Side-chain changes in a minibinder against a polymerase beta nucleotidyltransferase domain-containing protein

The target was a polymerase beta nucleotidyltransferase domain-containing protein.

Target sequence: MGIPERWRGHIPLPEGIKGSLEELTPIFEQEGVILAYLFGSLAKTGEVGEREPHDVDLALLTEGKPAWKLWDEISLALGTERLDIADLRRASPVLLFEIIRSGRLIYSSDDAARERFVLDVLHLYRDTAPLRRRQRAALKRRMDRWCEESR

Starting binder sequence: MSETTRDFLSEAEFQELVDGLEHADDMEAVARRFVKKLIDQGAIFLDIFDIFLEAQGRLKDPERARAIPQVLIAVLREFDDQYGLFGLNQ

Computed backbone of the complex, before any changes:
Amino acid sequence: MGIPERWRGHIPLPEGIKGSLEELTPIFEQEGVILAYLFGSLAKTGEVGEREPHDVDLALLTEGKPAWKLWDEISLALGTERLDIADLRRASPVLLFEIIRSGRLIYSSDDAARERFVLDVLHLYRDTAPLRRRQRAALKRRMDRWCEESR
Amino acid sequence: MSETTRDFLSEAEFQELVDGLEHADDMEAVARRFVKKLIDQGAIFLDIFDIFLEAQGRLKDPERARAIPQVLIAVLREFDDQYGLFGLNQ
């Protein structure tokens, strides 16, 4: 039950990792990926005040294969186990919005599908905002109570 | 296992979380691994809170169980800072 190497965040990502991302295109084509986004810290590298990247965060929309099944092949191509794959069919509205807002599209096999996806995310994010505000307030109260009760 | 936990984790995966929280040298690393896994599967922070509360109830060592809320809060703030998910301190 040891901690996998990818959870040891003190190990730097390989040099040239951004160039290696471009080499993923044949994998995406072969495995039926419709959309791939880079998000998280690596997508933000070079922005003022951003931290050094610790993981490669990819978000995938596939034709039918669960996104996590591509992990081994992508990890091998990138030369690192510090790879997290999010499934665009399962991600929450907030994560989806973050991906399209500040992430970087690195592959699209169907531009019409990409456009529909972006619009759907924007509508979903806006439509869930009142609920998300209530959930945030409830979460804070429950966390404060949990900390108090666990003392 | 609660309905929330079953929605996101198999029984084996949940036991792996419990075992890690109970025994791992770096509890925060275990928590980070599972929180990231859950976020990637579509969990919201309320789901993650419920799962970790259930895991806390399974721990035998009360000192480690008592540490879980602060560990989870630190991890959730890390992801909130990275992704802007809930604006917990903003």

Every structure and every shift in binding described here came from computational prediction, and none was measured in the laboratory.

Step 1. The starting design served as the first reference. Leu85Phe enlarged a binder loop residue that rested against the target's Val94. Computed binding went down, and leucine stayed. The variant could not be placed reliably on the target, so it is only a guess that the rigid ring fitted this spot less well than leucine.

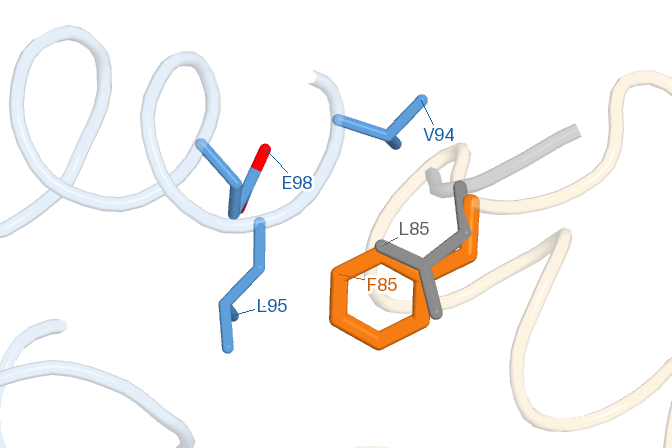
Leu85Phe near the target's Val94, Leu95 and Glu98, with the old side chain in gray, the new one in orange and target residues in blue. The close-ups each come from a single predicted structure, whose polar contacts are dashed; some don't hold up in repeat predictions, and the text doesn't count them.

Step 2. Arg33Val + Leu72Phe altered two binder helices. Arg33, in helix 3, touched the target's Trp7 and lay near its similarly charged Arg6, while Leu72, in helix 5, met target Trp146. Predicted binding stayed about level, and neither change was kept. No dependable pose emerged to show whether both were neutral or one offset the other.

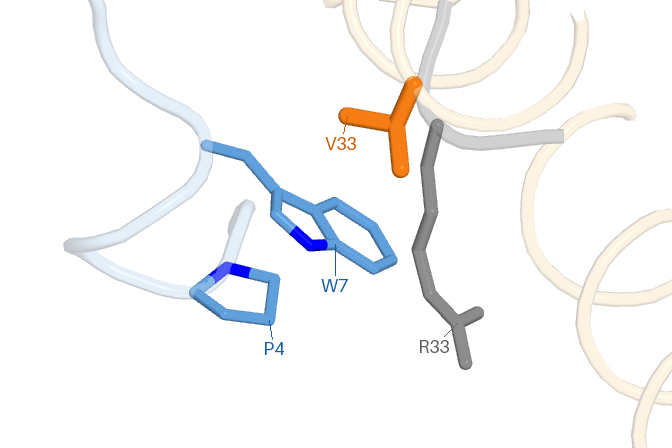
Arg33Val with the target's Pro4 and Trp7.

Step 3. Asp50Ala removed a carboxylate in binder helix 4 that formed a salt bridge with the target's Arg142. The variant was predicted to bind worse and was set aside. Its placement was uncertain, but alanine cannot pair with arginine, which makes the lost charge a plausible cause.

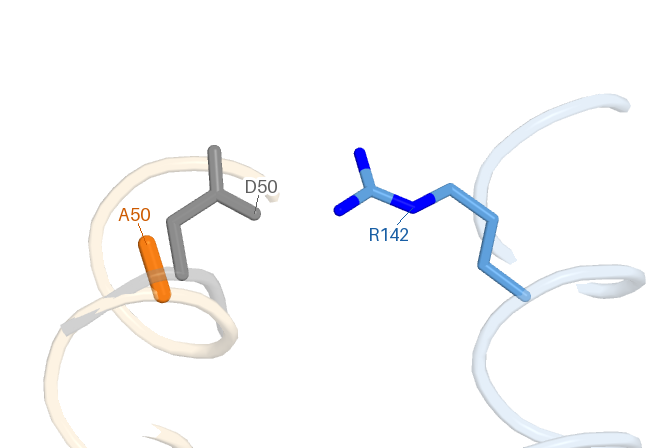
Asp50Ala beside the target's Arg142.

Step 4. Pro69Thr replaced a proline in binder helix 5 that sat against the target's Trp146, Cys147 and Ser150. Computed binding fell, so proline remained. There was no trustworthy pose to inspect. Threonine is polar and branches close to the backbone, and it may have suited this packed helical position poorly.

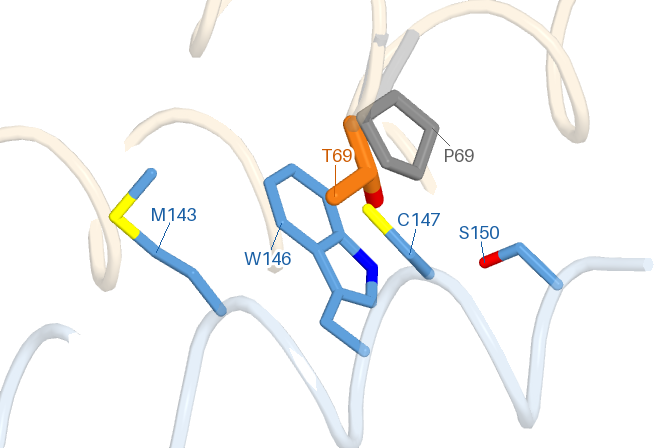
Pro69Thr, superimposed on the reference pose, with the target's Met143, Trp146, Cys147 and Ser150.

Step 5. Phe45Met + Phe86Tyr exchanged two binder phenylalanines. Phe45, in helix 4, leaned on the target's Leu139, and Phe86, in a loop, made a backbone hydrogen bond to target Arg136. Computed binding hardly moved, and the reference stood. Met45 still met Leu139, Tyr86 only grazed target Val94 and Arg136, and binder Tyr83 gained contact with target Gly40. Methionine seemed able to fill much the same role as the ring it replaced.

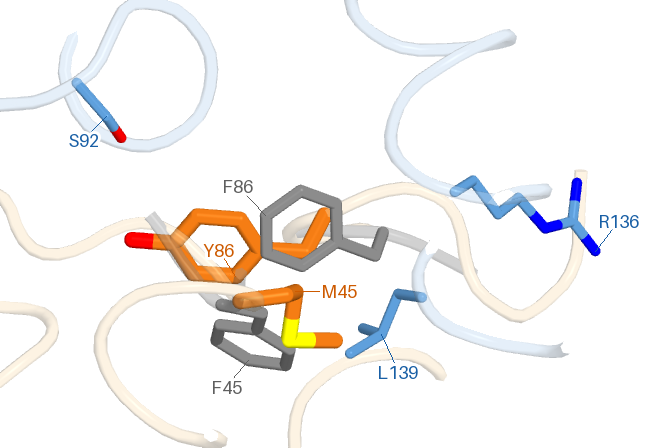
Phe45Met + Phe86Tyr with the target's Ser92, Arg136 and Leu139.

Step 6. In Lys36Gly + Gly42Asn, the binder gave up a helix 3 lysine that paired with the target's Asp57, and acquired a side chain at a loop glycine that skimmed target Arg90, Ala91 and Ser92. This design was predicted to bind worse and was dropped. With no reliable pose, the cost could have come from the missing salt bridge, from crowding in the loop, or from both.

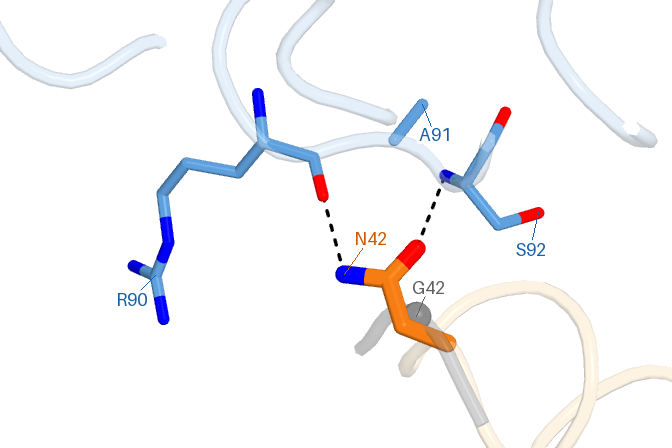
Gly42Asn alongside the target's Arg90, Ala91 and Ser92.

Step 7. Asp40Tyr replaced an aspartate in binder helix 3 that touched the target's Ala86 and lay close to its Asp84. Computed binding went up sharply, and the variant became the reference. Tyr40 nestled against target Phe39, Asp57, Asp84, Ile85, Ala86 and Leu95, hydrogen-bonded to Asp57, and made a backbone-to-backbone hydrogen bond with target Asp87. Binder Lys36 gained a salt bridge to target Asp55, and binder Phe45 and Leu72 reached target Met143, although some packing on target Gln135 and Leu139 was lost. The change probably did two jobs: it removed a negative charge from an acidic neighbourhood, and it supplied a ring broad enough to cover the target's strands.

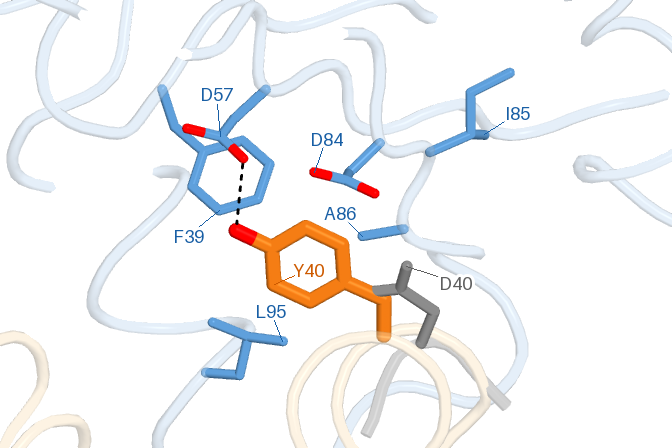
Asp40Tyr among the target's Phe39, Asp57, Asp84, Ile85, Ala86 and Leu95.

Step 8. Lys36His changed the binder lysine that now formed salt bridges with the target's Asp55, Asp57 and Asp84 and also lay against Asp84. The variant was predicted to bind far worse, and lysine was retained. His36 touched and hydrogen-bonded to Asp84 but made none of the salt bridges. Being shorter and mostly uncharged, histidine was probably a poor partner for the cluster of carboxylates.

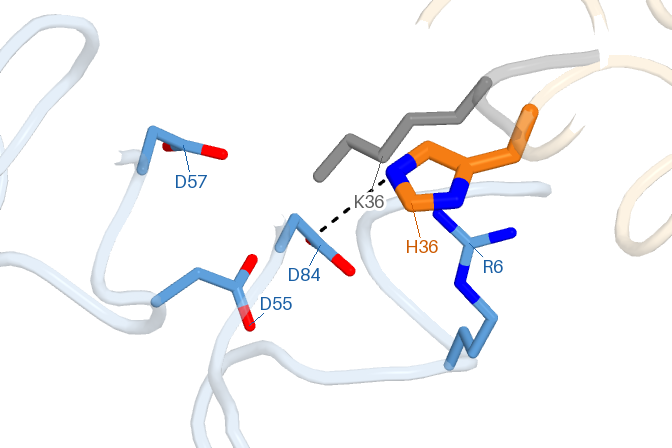
Lys36His with the target's Arg6, Asp55, Asp57 and Asp84.

Step 9. Phe49Ala cut away a ring in binder helix 4 that contacted the target's Arg142, Met143 and Trp146. Computed binding was essentially unchanged, and the change was not adopted. Ala49 scarcely reached the target, and binder Phe45 lost target Met143, but binder Leu46 and Phe52 picked up target Ala138 and Trp146, respectively. These neighbours may have compensated, a reminder that a well-packed residue need not be essential.

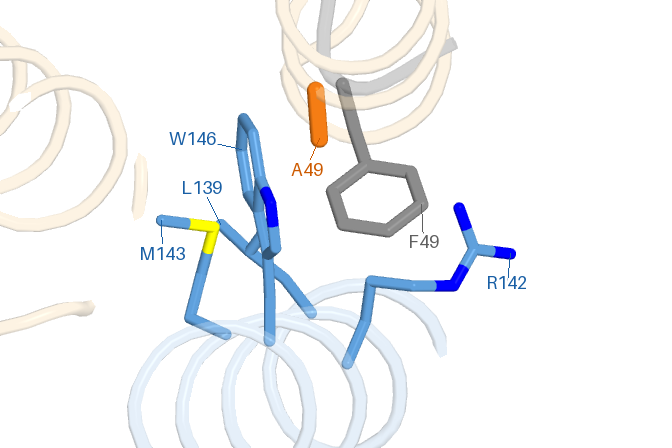
Phe49Ala facing the target's Leu139, Arg142, Met143 and Trp146.

Step 10. Lys36Tyr put an aromatic side chain in place of the binder lysine that bridged the target's Asp55, Asp57 and Asp84. Computed binding went down steeply, leaving the reference as it was. The variant had no well-defined position on the target. Taken with histidine, this result suggested that hydrogen-bonding ability could not substitute for a positive charge here.

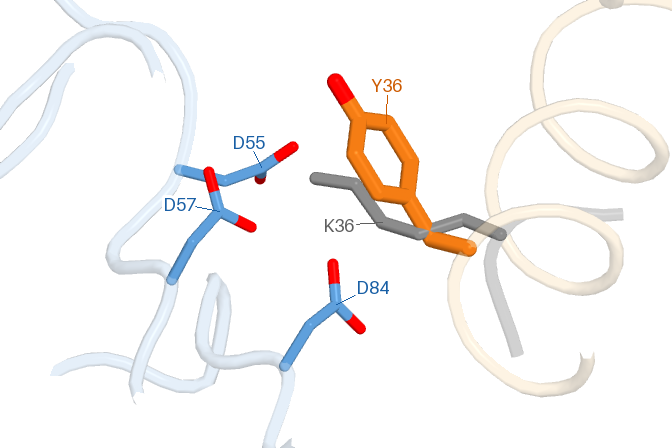
Lys36Tyr with the target's Asp55, Asp57 and Asp84.

Step 11. Leu53Lys + Ile73Leu altered a residue of binder helix 4 that touched the target's Trp146 and one of helix 5 that touched its Met143. The design was predicted to bind better, and both changes entered the reference. Lys53 kept the tryptophan contact and added a salt bridge to target Glu149, Leu73 stayed on Met143, and binder Leu46 gained target Arg142. Lysine can pack with its carbon chain while its tip pairs with an acid, and leucine generally suits a helix better than isoleucine. Either might explain the gain, since neither was tried alone.

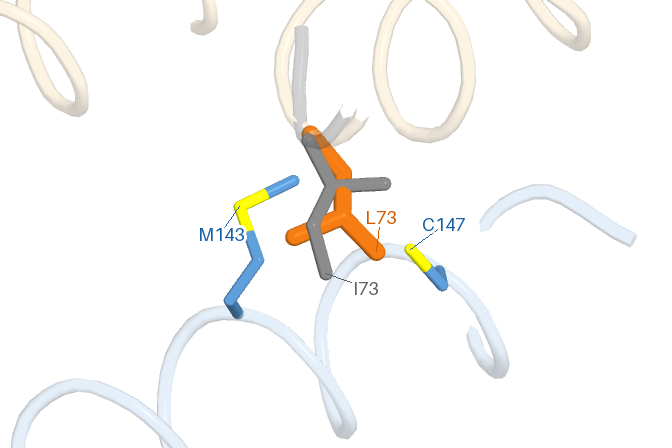
Ile73Leu next to the target's Met143 and Cys147.

Step 12. Phe45Gly removed the whole side chain from a residue of binder helix 4 that lay against the target's Leu139 and Met143. Computed binding went up, making this the new reference. Gly45 only brushed Leu139, but binder Ile44 and Leu46 now met target Gln135, and binder Asp7 made a backbone hydrogen bond to target Arg90. Binder Gln56 lost its hydrogen bond to target Ser150, and binder Arg66 left target Arg151. Removing bulk may have let the neighbouring residues settle more favorably against the target helix.

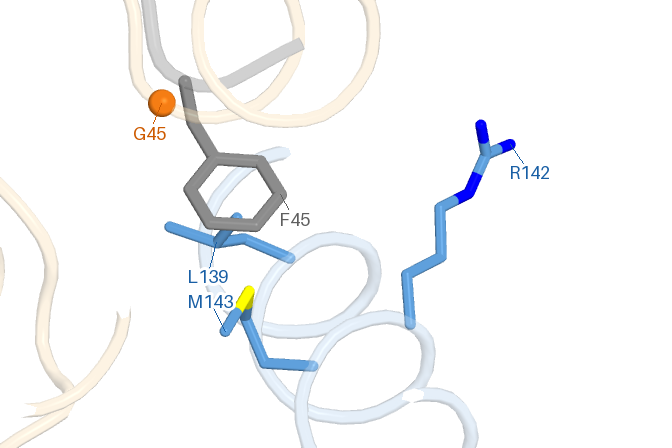
Phe45Gly with the target's Leu139, Arg142 and Met143.

Step 13. Phe49His placed a smaller, more polar ring where the binder's phenylalanine met the target's Arg142, Met143 and Trp146. Predicted binding held steady, and phenylalanine stayed. His49 kept all three partners, while binder Leu73 lost touch with target Cys147. As with alanine, the position appeared to make few demands on its side chain.

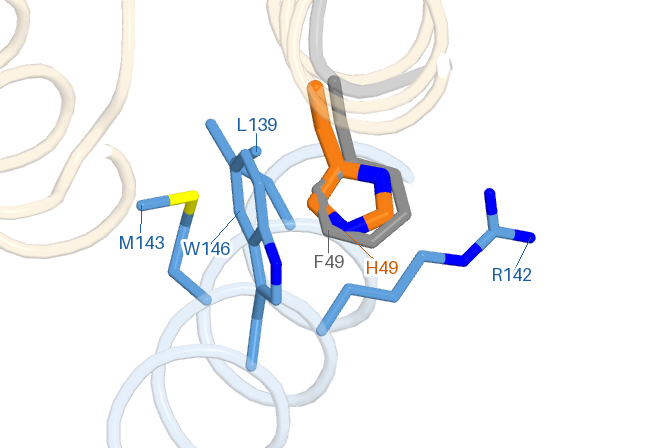
Phe49His near the target's Leu139, Arg142, Met143 and Trp146.

Step 14. Gln56Ser + Pro69Trp shortened one binder residue and enlarged another. Gln56, in helix 4, touched and hydrogen-bonded to the target's Trp146, and Pro69 rested on target Trp146, Cys147 and Ser150. The variant was predicted to bind about as well as the reference and was not carried forward. Ser56 kept the packing without the hydrogen bond, and Trp69 retained proline's partners. Binder Gln70 and Leu73 lost target Cys147, and binder Asp7 lost its bond to target Arg90. The large ring may have offset those losses, though the two changes could not be judged separately.

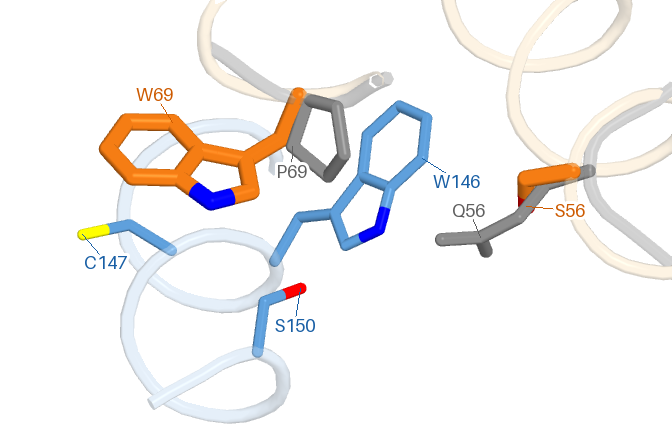
Gln56Ser + Pro69Trp around the target's Trp146, Cys147 and Ser150.

Step 15. Gln41Lys + Phe49Tyr changed a glutamine in binder helix 3 that hydrogen-bonded to the backbone of the target's Ile85 and made a backbone hydrogen bond to its Arg90, along with the ring lying on target Arg142, Met143 and Trp146. There was no clear shift in computed binding, so the reference remained. Lys41 lay against target Trp68 instead, and Tyr49 kept Arg142 and Trp146. The glutamine's bonds may have contributed little, or the new packing may have replaced them.

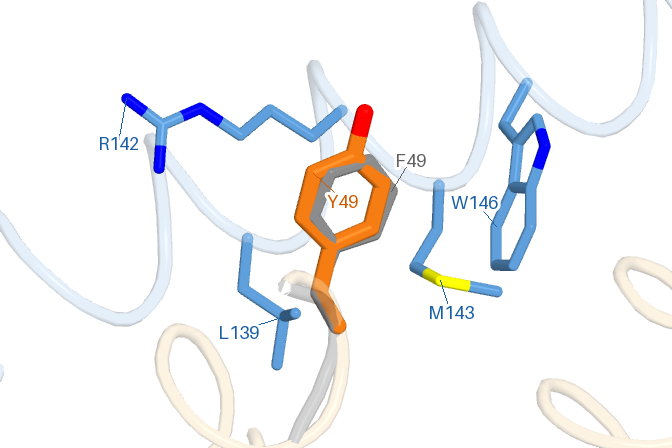
Phe49Tyr with the target's Leu139, Arg142, Met143 and Trp146.

Step 16. Gly42Leu + Leu46Thr replaced the binder's loop glycine beside the target's Arg90, Ala91 and Ser92, and a helix 4 leucine that contacted target Gln135, Ala138, Leu139 and Arg142. The design was predicted to bind far worse and was discarded. Leu42 pressed on Arg90 and Ala91, while Thr46 kept only Leu139. Binder Tyr40 lost its packing on target Asp57 and its backbone bond with target Asp87, binder Asp7 lost its bond to Arg90, and binder Arg33 came near the positive Arg6 of the target. Bulk in the loop may have displaced helix 3, and threonine covered less of the target helix, but their shares of the loss were unresolved.

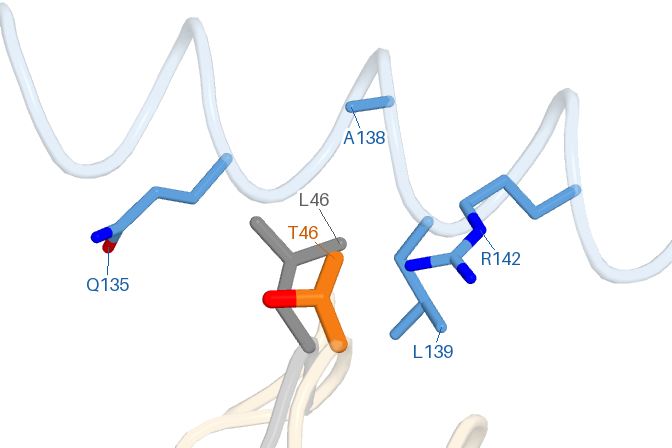
Leu46Thr among the target's Gln135, Ala138, Leu139 and Arg142.

Step 17. Gln82Arg added a positive charge to binder helix 5, where glutamine made only glancing contact with the target's Gly40, Ser41, Lys44 and Glu98. Computed binding was much the same, and glutamine was retained. Arg82 merely grazed Glu98 and formed no salt bridge, so the position was probably too peripheral to matter.

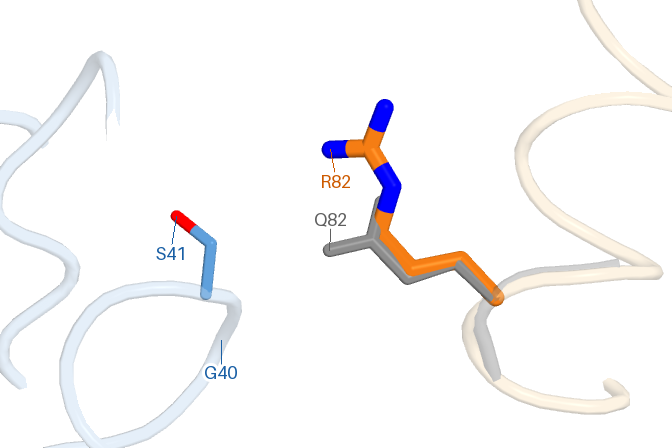
Gln82Arg near the target's Gly40 and Ser41.

Step 18. Asp7Arg + Arg33Lys reversed the charge of a residue in binder helix 1 that made a backbone hydrogen bond to the target's Arg90, and swapped a helix 3 arginine that had no consistent target partner. Predicted binding stayed about where it was, and neither change was kept. Arg7 came only lightly into contact with Arg90, and Lys33 found no lasting partner. Neither position appeared to bear much of the interface.

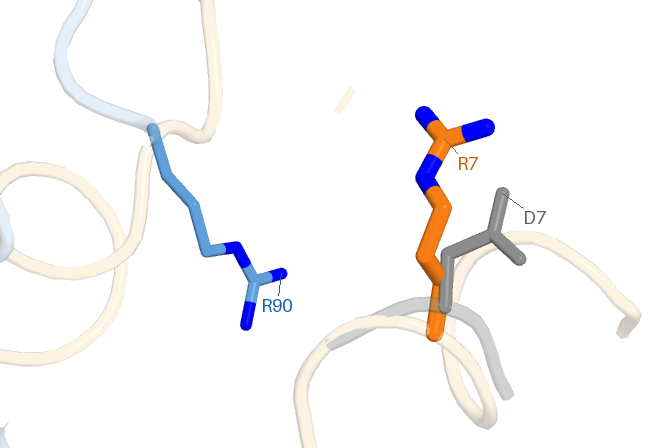
Asp7Arg beside the target's Arg90.

The best design overall was the reference established in step 12, carrying Asp40Tyr + Phe45Gly + Leu53Lys + Ile73Leu. It was predicted to bind far better than the starting design, and its interface was modelled with confidence.

Final binder sequence: MSETTRDFLSEAEFQELVDGLEHADDMEAVARRFVKKLIYQGAIGLDIFDIFKEAQGRLKDPERARAIPQVLLAVLREFDDQYGLFGLNQ

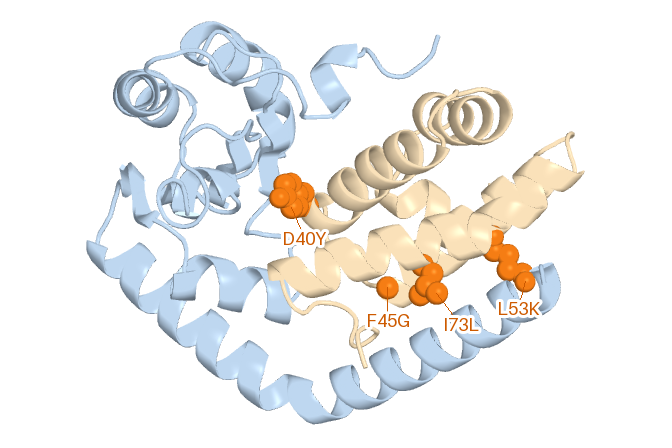
The whole final complex, with the target in pale blue, the binder in pale orange and side chains that differ from the start as orange spheres.

The predictions favored a binder that engaged two target surfaces. At the acidic patch of target Asp55, Asp57 and Asp84, they called for a long, positive lysine at binder position 36 and an uncharged ring able to hydrogen-bond, tyrosine, at 40. These positions gave the largest effects of any single changes.

Along the target helix from Gln135 to Ser150, the predictions favored mostly nonpolar packing around Leu139, Met143 and Trp146, supplied by binder residues including Leu46, Pro69 and Leu72. They also preferred glycine at binder position 45, aspartate at 50, and Lys53 together with Leu73, although the salt bridge from Lys53 was absent in the final model. Elsewhere, leucine was preferred to phenylalanine at binder position 85, beside target Val94, while positions 49 and 82 tolerated every replacement tried.

On the same computed evidence, the binder features to avoid were aspartate at 40, loss of the charge at 36 or 50, threonine at 69, and a bulky residue at 42 combined with a small polar one at 46.